# An antibody Fv against a HEPN domain protein

The surface this antibody covers is built from short stretches of helix and the loops beside them, with a patch of aromatic and aliphatic side chains bordered by charged ones. It belongs to a HEPN domain-containing protein from the Patescibacteria group, and the sequence shown may be just one domain of that protein. All the structures and binding outcomes here are computed, and none has been measured.

Target: MPYKDKSADWLFFAESDLKTAKAAFKEKIYHIVCFHCHQTMEKSFKAVLARHQRQIPKIHFLAVLFASIVPLEKPKLPEEEVLFMDRFYFPTRYPDTLPGSLPEGLPDKADAAKALEIAEKTLALIKNLLAKKKL

Starting Fv: VH: EVQLVESGGGLVQPGGSLRLSCAASGFTISSHRMHWVRQAPGKGLEWVGAINAYSGDTNYADSVKGRFTISADTSKNTAYLQMNSLRAEDTAVYYCAREVFRNSALYFDYWGQGTLVTVSS VL: DIQMTQSPSSLSASVGDRVTITCRASQVIARILAWYQQKPGKAPKLLIYAASSLQSGVPSRFSGSGSGTDFTLTISSLQPEDFATYYCQQLVNDPATFGQGTKVEIK

Computed backbone of the complex, before any changes:
Amino acid sequence: MPYKDKSADWLFFAESDLKTAKAAFKEKIYHIVCFHCHQTMEKSFKAVLARHQRQIPKIHFLAVLFASIVPLEKPKLPEEEVLFMDRFYFPTRYPDTLPGSLPEGLPDKADAAKALEIAEKTLALIKNLLAKKKL
Amino acid sequence: EVQLVESGGGLVQPGGSLRLSCAASGFTISSHRMHWVRQAPGKGLEWVGAINAYSGDTNYADSVKGRFTISADTSKNTAYLQMNSLRAEDTAVYYCAREVFRNSALYFDYWGQGTLVTVSS
Amino acid sequence: DIQMTQSPSSLSASVGDRVTITCRASQVIARILAWYQQKPGKAPKLLIYAASSLQSGVPSRFSGSGSGTDFTLTISSLQPEDFATYYCQQLVNDPATFGQGTKVEIK
């Protein structure tokens, strides 16, 4: 049976998370911004894996997902930005905590603004990389 | 100071049951996932399972799933391992360990001293 | 599940030697790797977390390196108290998995 490219589904949900993060930023709910920015990047990386017919792991560490996609598409994304966003993994591991919170407390406006910048840049980068391959 | 103290080990016949305790001090277990890891005599370390002590969410190794149950009593700051339908291959020292998240990695920063479970006729 | 493979299974060394232990993951784990030391009859003790970060109170002769799938624990000048079994471990997701251990013995 032909393989279905599910990368568009992942990108659709990544875009939904980014829109949610932007709305939360407007409402000054910075821990929710950071949570959805993390989800934007996670789903963006999973879209690359799906395009390349790789099994999609049940992994939330962005550093692991990023390392898996570098050999496939070589995205021009600084590792330090991936590690910054990975700080927001903690709430997904401990579901009884607030989404997007840090072990030492809630993210501030500066954290959320940086998270938005990185997430938006990453989604745009991945969408462009995957669009070129449709030729 | 962080301490974990396991207790409740002993000799038990195959098919029997035993309940282990992991008493924590120096921190609140409801802020962590707590793990059970076992080590058969002369062998390596084998993960048994974990609990989020606040939510009660658990996960188990396939080798013990359906036979072992992990629980926590946050009022006593203690995690438990209920072991049923014990087999000879469950003979091991049982450790509890505290999971932490730091520098974008998960690991066990403190371990108890362990308690021996011997399953023998 | 992610399998962890250590090499060697055992080694003999003298006080003052440089010792290197390797650990390989069956799939990419980035830097999510810990090293533990275990002496006979004792619980494991954390040495290194996040592949290269030294746990508080651990002597500076211990160091870790690596990322991705290949990792190394190094003891720069072996001391009498370092004769033990060493384990690597990942916790990217459940189950946590350990290498089979490396026993460091007196030559």
């Amino acid at each position: 049976m032909p393989y279905k490219d599910k990368s568009a589904d992942w990108l659709f949900f990544a875009e939904s998370d980014l829109k949610t993060a932007k709305a939360a930023f407007k409402e000054k709910i910075y821990h929710i911004v950071c949570f959805h920015c993390h989800q934007t990047m996670e789903k963006s990386f999973k879209a690359v894996l799906a395009r390349h017919q790789r099994q999609i792991p049940k992994i939330h560490f962005l550093a692991v997902l990023f390392a898996s996609i570098v050999p496939l598409e070589k995205p021009k994304l600084p590792e330090e930005e991936v590690l910054f966003m990975d700080r927001f993994y903690f709430p997904t591991r401990y579901p009884d905590t607030l989404p997007g919170s840090l072990p030492e407390g809630l993210p501030d406006k500066a954290d959320a603004a940086k998270a938005l910048e990185i997430a938006e840049k990453t989604l745009a980068l991945i969408k462009n990389l995957l669009a070129k391959k449709k030729l | 100071e962080v301490q974990l103290v396991e207790s409740g080990g002993g000799l038990v016949q195959p098919g029997g049951s035993l309940r282990l305790s992991c008493a924590a001090s120096g921190f609140t277990i409801s802020s962590h996932r707590m793990h059970w890891v076992r080590q058969a005599p002369g062998k390596g370390l084998e993960w048994v399972g974990a609990i989020n002590a606040y939510s009660g969410d658990t996960n188990y190794a396939d080798s013990v799933k359906g036979r072992f149950t992990i629980s926590a009593d946050t009022s006593k700051n203690t995690a438990y391992l209920q072991m049923n339908s014990l087999r000879a291959e469950d003979t091991a020292v049982y450790y509890c360990a505290r999971e932490v998240f730091r520098n974008s990695a998960l690991y066990f920063d403190y371990w108890g001293q362990g308690t021996l479970v011997t399953v023998s006729s | 599940d992610i399998q962890m493979t250590q090499s060697p299974s055992s080694l003999s060394a003298s006080v003052g030697d440089r010792v290197t232990i390797t650990c390989r993951a069956s799939q990419v784990i980035a830097r999510i790797l810990a090293w533990y030391q275990q002496k006979p009859g004792k619980a494991p003790k954390l040495l290194i977390y996040a592949a290269s970060s030294l746990q508080s109170g651990v002597p500076s002769r211990f160091s870790g390196s690596g990322s991705g799938t290949d990792f190394t624990l190094t003891i720069s000048s072996l001391q009498p108290e370092d004769f033990a079994t060493y384990y690597c471990q990942q916790l990217v997701n459940d189950p946590a998995t350990f290498g089979q251990g490396t026993k460091v013995e007196i030559k």

Numbering runs sequentially along each chain and follows no antibody scheme. Antibody residues are always marked heavy or light, so any residue without a chain label is the target's.

In the starting model, heavy F101 and heavy L106, both in CDR-H3, meet the target around F61, and heavy F101 also reaches Y89 and F90. Heavy E99 forms a salt bridge with R93 and a hydrogen bond to Y94, while CDR-H2 extends to D96. The light chain covers I59, F61, A63 and V64, and light R31 pairs with E79. Each step makes one or two substitutions in the running best, which at first is this starting design.

## CDR-H1 and the surface around R93 and Y94

Step 1 is heavy R33W with light L91F, and per the model, binding moves upward relative to the starting design. Heavy R33, in CDR-H1, holds a positive charge close to that of R93. Tryptophan removes the like-charge pairing, lies against R93 and Y94, and hydrogen bonds to the R93 backbone. Light position 91, in CDR-L3, only grazes F61 and R93 with either side chain, and heavy S104 newly meets D86. Replacing repulsion with a broad ring is the likelier source of the gain, though the substitutions are not tested separately. Both are carried forward.

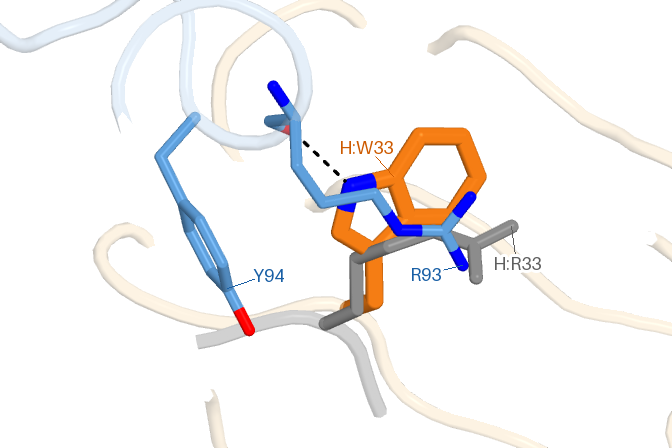
Heavy R33W beside target R93 and Y94, with the old side chain in gray, the new one in orange and the target's residues in blue. These views use one predicted model apiece and draw its polar contacts as dashes; the discussion ignores those that don't recur across predictions.

For the heavy H32F variant in step 2, we'd expect binding to be on par with the running best's. This CDR-H1 position only brushes Y94, whether it holds histidine or phenylalanine. A more hydrophobic ring presumably has little to offer when it buries so little target surface, and the histidine stays.

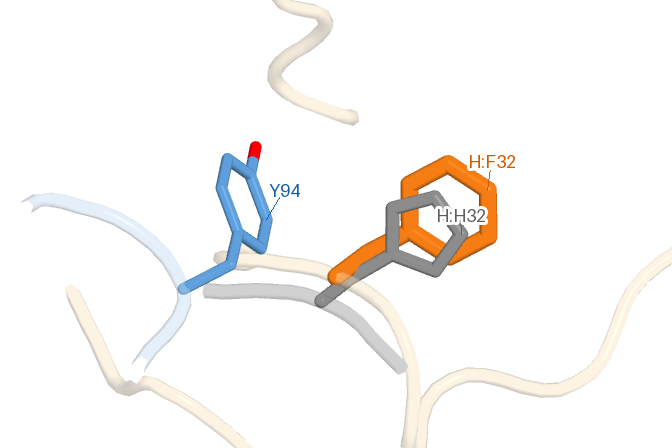
Heavy H32F with target Y94.

## The aromatic patch and the loop at P95 and D96

In step 3, the complex with the heavy S55N/F101L variant is predicted to bind less tightly than the running best. Heavy F101 spans F61, Y89 and F90, whereas leucine holds on to F90 alone. In CDR-H2, heavy position 55 goes from having no consistent contact to a glancing one with P95. A flat ring probably fits among the target's aromatics better than a smaller, branched side chain does. Neither substitution is kept.

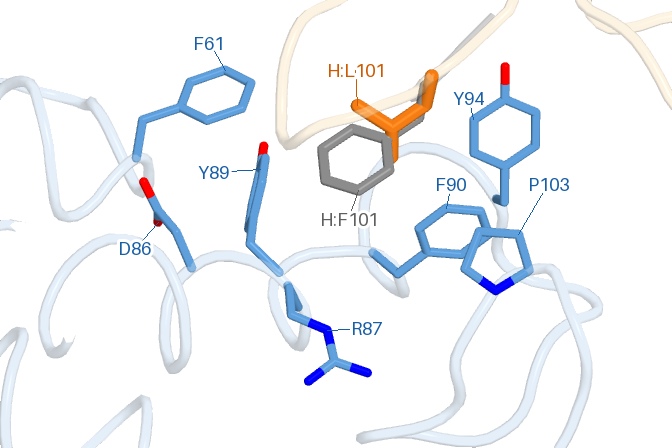
Heavy F101L among target F61, Y89, F90 and their neighbours.

With heavy N52E and light N93S in step 4, the modelled complex seems more loosely bound. Heavy N52 skims R93, Y94 and P95, and the glutamate settles against P95 without forming a salt bridge. Light position 93 remains at the fringe near K58 and I59, while its neighbour, light V92, gives up I59 for F61 and a backbone hydrogen bond with H60. The contacts don't clearly explain the loss, although an unpaired charge could be costly. The pair is dropped.

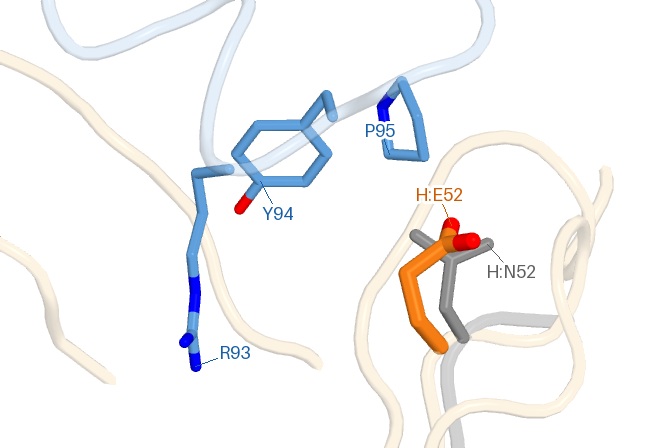
Heavy N52E next to target R93, Y94 and P95.

Step 5 is heavy Y54K, and predicted binding moves upward from the running best. The tyrosine in CDR-H2 simply rests against D96. Lysine keeps that contact and adds a salt bridge, and heavy E99 now also lies closely along R93. Since this is a lone substitution, the gain belongs to it, most plausibly because an acidic loop residue now has an oppositely charged partner. Heavy K54 joins the running best.

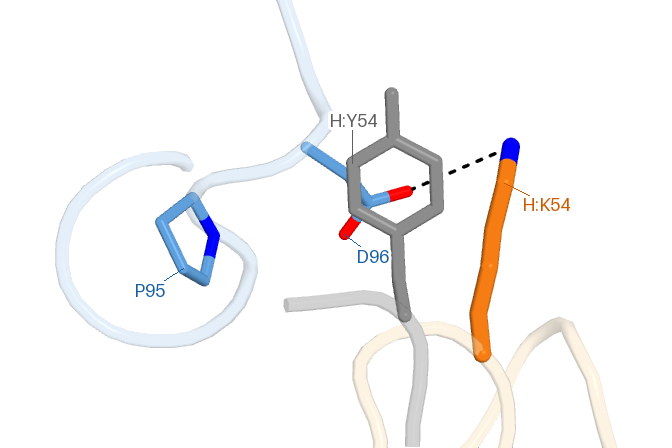
Heavy Y54K with target P95 and D96.

## CDR-H3 and its neighbours across F61, Y89 and R93

For step 6, heavy E99D/L106I, we'd expect binding to be much weaker than the running best's. Aspartate preserves the salt bridge with R93 and the hydrogen bond to Y94, but the shorter side chain no longer lies along the arginine. Heavy L106 bridges F61, Y89 and R93, and isoleucine, which branches closer to the backbone, retains only R93. Heavy S104 also loses its contact with D86 and its hydrogen bonds to the backbone of L83 and R87. These conservative-looking substitutions seem to unseat the loop, suggesting that length and shape matter as well as chemical class. Both are discarded.

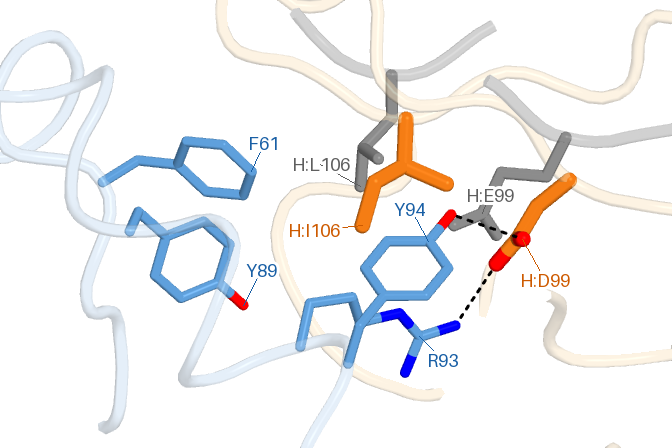
Heavy E99D/L106I against target F61, Y89, R93 and Y94.

In step 7, the heavy W33G/L106P variant is computed to bind far less tightly than the running best. Glycine gives up the tryptophan's ring contacts and backbone hydrogen bond. Proline touches F61 but misses Y89 and R93, and may also constrain CDR-H3. Heavy E99 loses its bond to Y94, and heavy F101 comes away from Y89 and P103. Heavy N52 picks up contacts with T92, R93 and P95, apparently too little to compensate, so the running best stands.

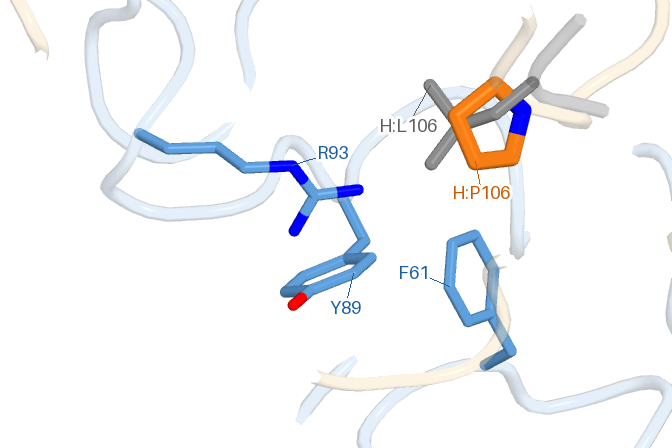
Heavy L106P with target F61, Y89 and R93.

With heavy N52T/F101L in step 8, the predicted complex seems more loosely bound. Threonine loses even the faint contacts of heavy N52. This time the leucine keeps F61, Y89 and F90 and adds Y94, but lacks the phenylalanine's reach to R87 and P103. Elsewhere, heavy K54 loses its salt bridge with D96, heavy E99 its close fit along R93, and heavy S104 its bond to L83. Both variants carrying heavy F101L fare worse, which points toward the phenylalanine, though each has a second substitution. This pair is also set aside.

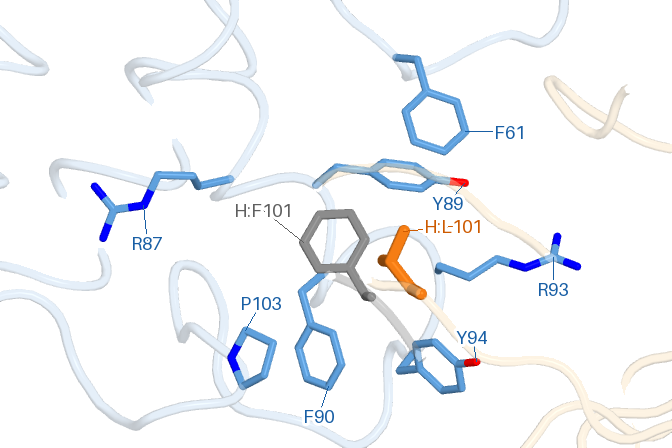
Heavy F101L surrounded by target residues including F61, R87, Y89, F90 and P103.

Step 9 combines heavy W33L with light R31Y, and per the model, binding moves downward. Leucine still covers R93 and Y94, but its side chain cannot donate a hydrogen bond to the R93 backbone. Light R31, in CDR-L1, by now lies against L83, and tyrosine keeps that contact while adding A63. Heavy F101 loses P103, and heavy S104 its bond to L83. Tryptophan may suit heavy position 33 because it supplies both surface and a polar anchor. Neither substitution goes forward.

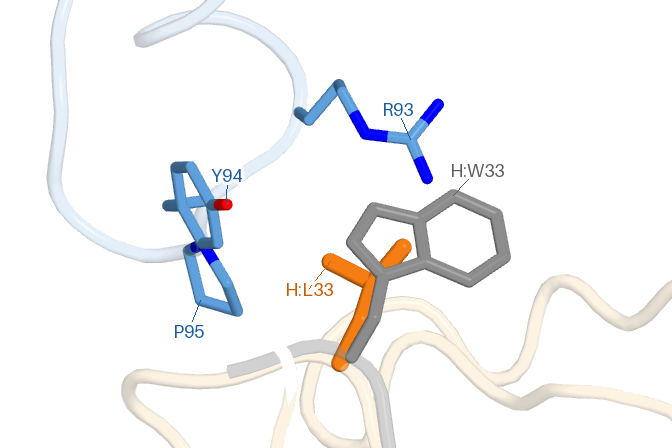
Heavy W33L near target R93, Y94 and P95, with the old binder laid onto the new pose.

## The helical surfaces at V64 and R87

For step 10, heavy S104E with light I32L, we'd expect binding to be stronger than the running best's. In CDR-H3, glutamate gives up the serine's hydrogen bonds to the backbone of L83 and R87 and lies against D86 and R87. The nearby arginine may favor an acid, but no salt bridge appears. In CDR-L1, leucine keeps the isoleucine's contact with F61 and extends to V64, and light V28 gains A67. Fuller coverage of this hydrophobic surface is a reasonable explanation, though the credit cannot be divided. Both substitutions enter the running best.

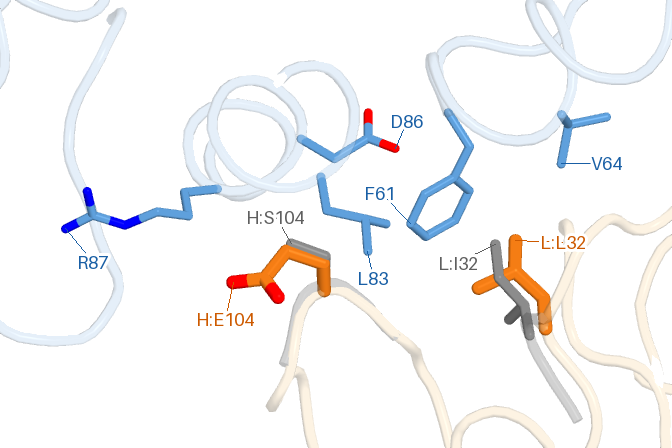
Heavy S104E and light I32L with target F61, V64, L83, D86 and R87.

## The centre of the site and its charged border

In step 11, the complex with the heavy S31K/L106V variant is predicted to bind much less tightly than the running best. Heavy position 31 hardly reaches Y94 before or after. Valine, however, loses the leucine's contacts with Y89 and R93 and only brushes F61. Heavy F101 also leaves F61, and light D94 loses a salt bridge with R93. The valine is probably too short to fill this space and support its neighbours, and the pair is dropped.

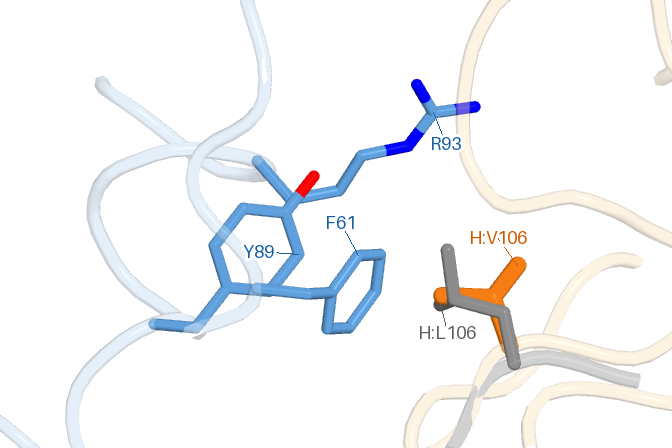
Heavy L106V facing target F61, Y89 and R93.

With heavy K54H/F101W in step 12, the computed complex seems more loosely bound. Histidine, mostly uncharged at neutral pH, touches D96 without the lysine's salt bridge. Tryptophan keeps F61, Y89 and F90 but loses P103, while heavy L106 slips off Y89 and light F91 off R93, which it had come to rest against. Either the missing charge or a ring bulky enough to displace its neighbours could be responsible. The running best is unchanged.

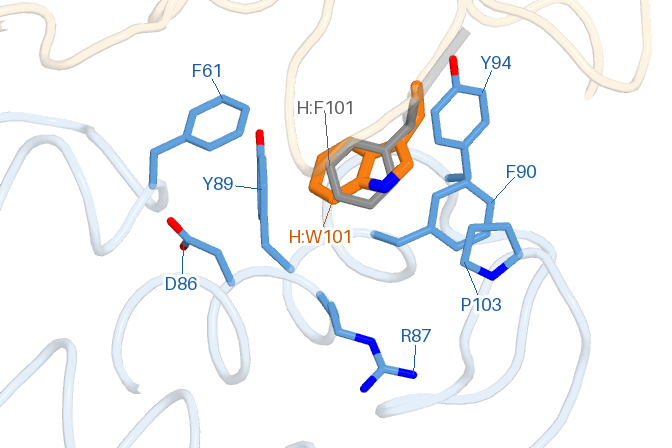
Heavy F101W among target F61, Y89, F90, P103 and nearby residues.

Step 13 is light D94K, and modelled binding moves sharply downward. The aspartate in CDR-L3 forms a salt bridge with R93, whereas lysine finds no lasting contact with the target. Reversing the charge removes an attraction and presumably makes approaching the arginine unfavorable. With no second substitution involved, this is good evidence that the model values the acid, which is retained.

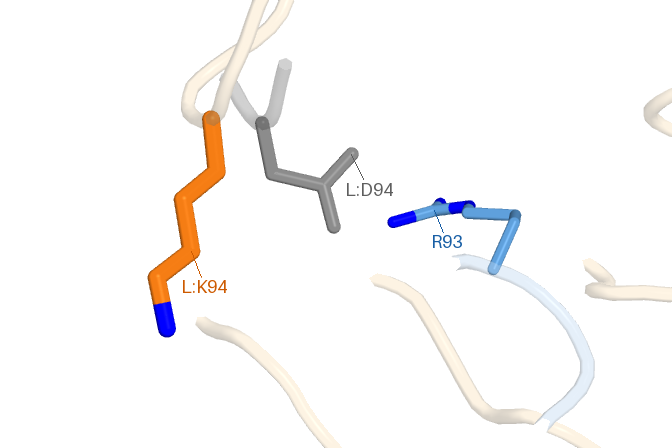
Light D94K and target R93.

For the heavy E104F variant in step 14, we'd expect binding to be far weaker than the running best's. The ring stays against R87 but trades D86 for L83. That modest shift doesn't by itself explain so large a loss. Since both serine and glutamate are accommodated here, this charged stretch of helix may prefer a polar partner to a bulky hydrophobic one. The glutamate stays.

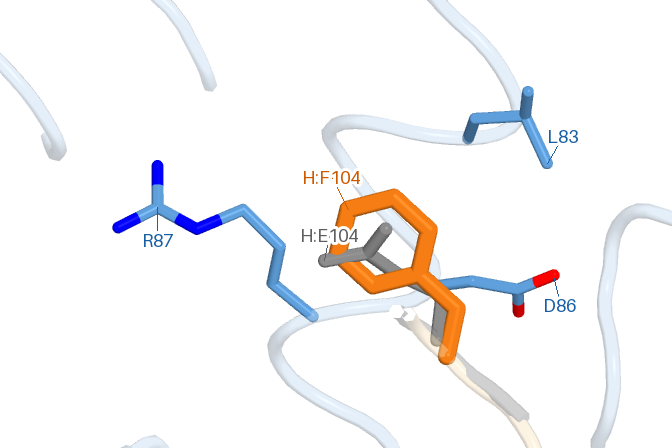
Heavy E104F along target L83, D86 and R87.

In step 15, the variant with heavy L106K and light R31K is predicted to bind far less tightly than the running best. Heavy K106 still reaches F61, Y89 and R93, and even hydrogen bonds to Y89, but it puts a positive charge beside R93. Heavy E99 loses its bond to Y94, and light F91 its contact with R93. Light K31 exchanges the arginine's contact with L83 for a salt bridge with E79. The likely lesson is that new polar bonds don't pay for a like charge in a largely hydrophobic space. Neither lysine is kept.

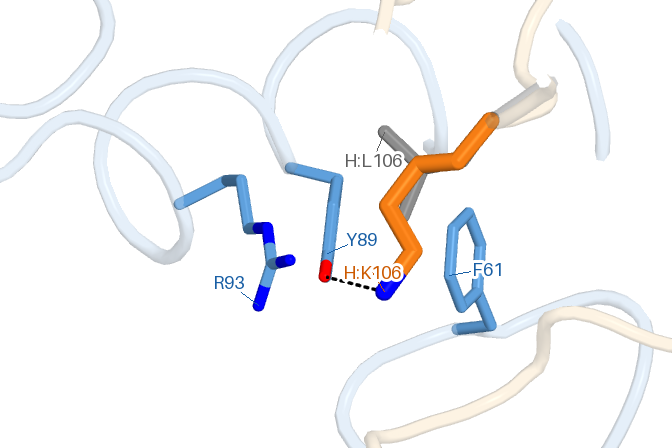
Heavy L106K beside target F61, Y89 and R93.

With heavy W33E/F101Y in step 16, the modelled complex seems much more loosely bound. Glutamate gains a salt bridge with R93 but surrenders the tryptophan's backbone hydrogen bond and its coverage of R93 and Y94. Tyrosine keeps the aromatic patch, adds Y94 and hydrogen bonds to the D86 backbone, but loses P103, and heavy L106 loses Y89. R93 already has acidic partners, so another may be worth less than the ring it replaces. The pair is not carried forward.

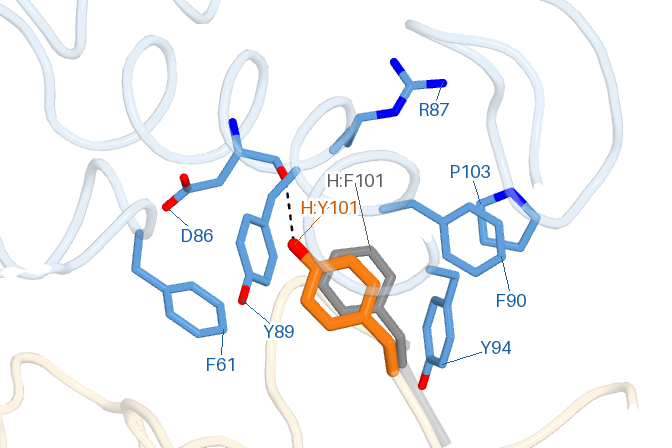
Heavy F101Y with target D86, F61, Y89, F90, Y94 and neighbouring residues.

Step 17 is heavy E99K, and per the model, binding moves steeply downward. The glutamate lies along R93, pairs with its charge and hydrogen bonds to Y94. The lysine variant cannot be placed reliably on the target, so there are no new contacts to interpret. Repulsion from R93 is a plausible cause, and heavy E99 remains.

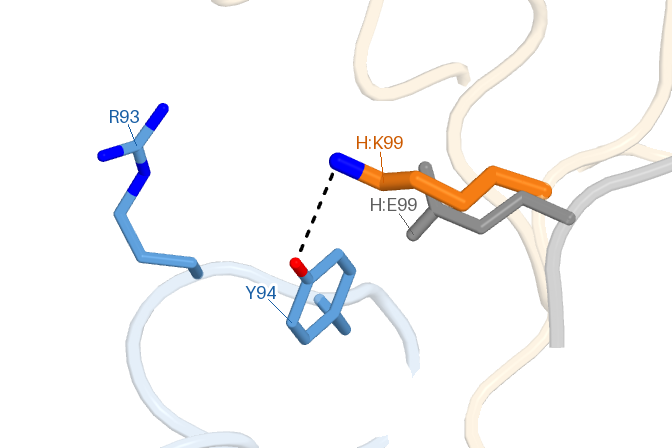
Heavy E99K with target R93 and Y94.

## What this surface asks of a binder

The overall best is the design from step 10, which carries heavy R33W/Y54K/S104E and light I32L/L91F. It is predicted to bind far better than the starting Fv, and its interface is modelled with confidence.

Final Fv: VH: EVQLVESGGGLVQPGGSLRLSCAASGFTISSHWMHWVRQAPGKGLEWVGAINAKSGDTNYADSVKGRFTISADTSKNTAYLQMNSLRAEDTAVYYCAREVFRNEALYFDYWGQGTLVTVSS VL: DIQMTQSPSSLSASVGDRVTITCRASQVIARLLAWYQQKPGKAPKLLIYAASSLQSGVPSRFSGSGSGTDFTLTISSLQPEDFATYYCQQFVNDPATFGQGTKVEIK

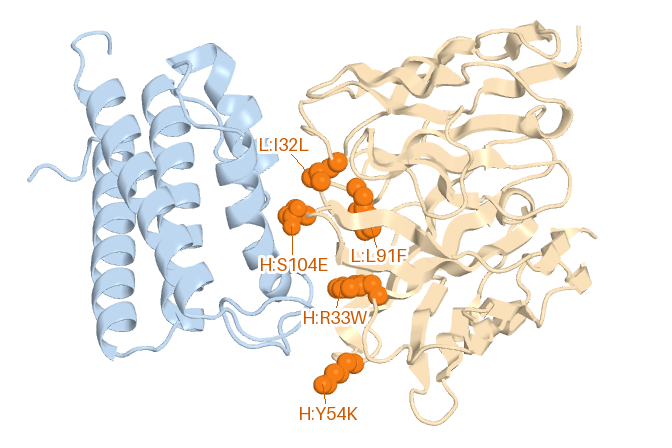
The whole final complex, with the target in pale blue, the binder in pale orange and the side chains that differ from the start as orange spheres.

The predictions favor a binder organized around the target's R93. Acids at heavy 99 and light 94 pair with its charge, and a tryptophan at heavy 33 covers it and Y94 while bonding to its backbone. Next to this, the patch of F61, Y89 and F90 appears best served by phenylalanine at heavy 101 and leucine at heavy 106. Every variant that alters either one fares worse, though always alongside another substitution.

Around that centre, the predictions favor lysine at heavy 54 for D96 and a polar side chain at heavy 104 for D86 and R87, with glutamate in the best design. They also favor aliphatic residues at light 28, 30, 32 and 92 over the surface running from I59 to A67, while a marginal position such as heavy 32 seems to offer little. The changes to avoid, according to the model, are positive charge near R93, a bulky aromatic at heavy 104, and giving up well-fitted hydrophobic contacts at the centre for an extra hydrogen bond or salt bridge.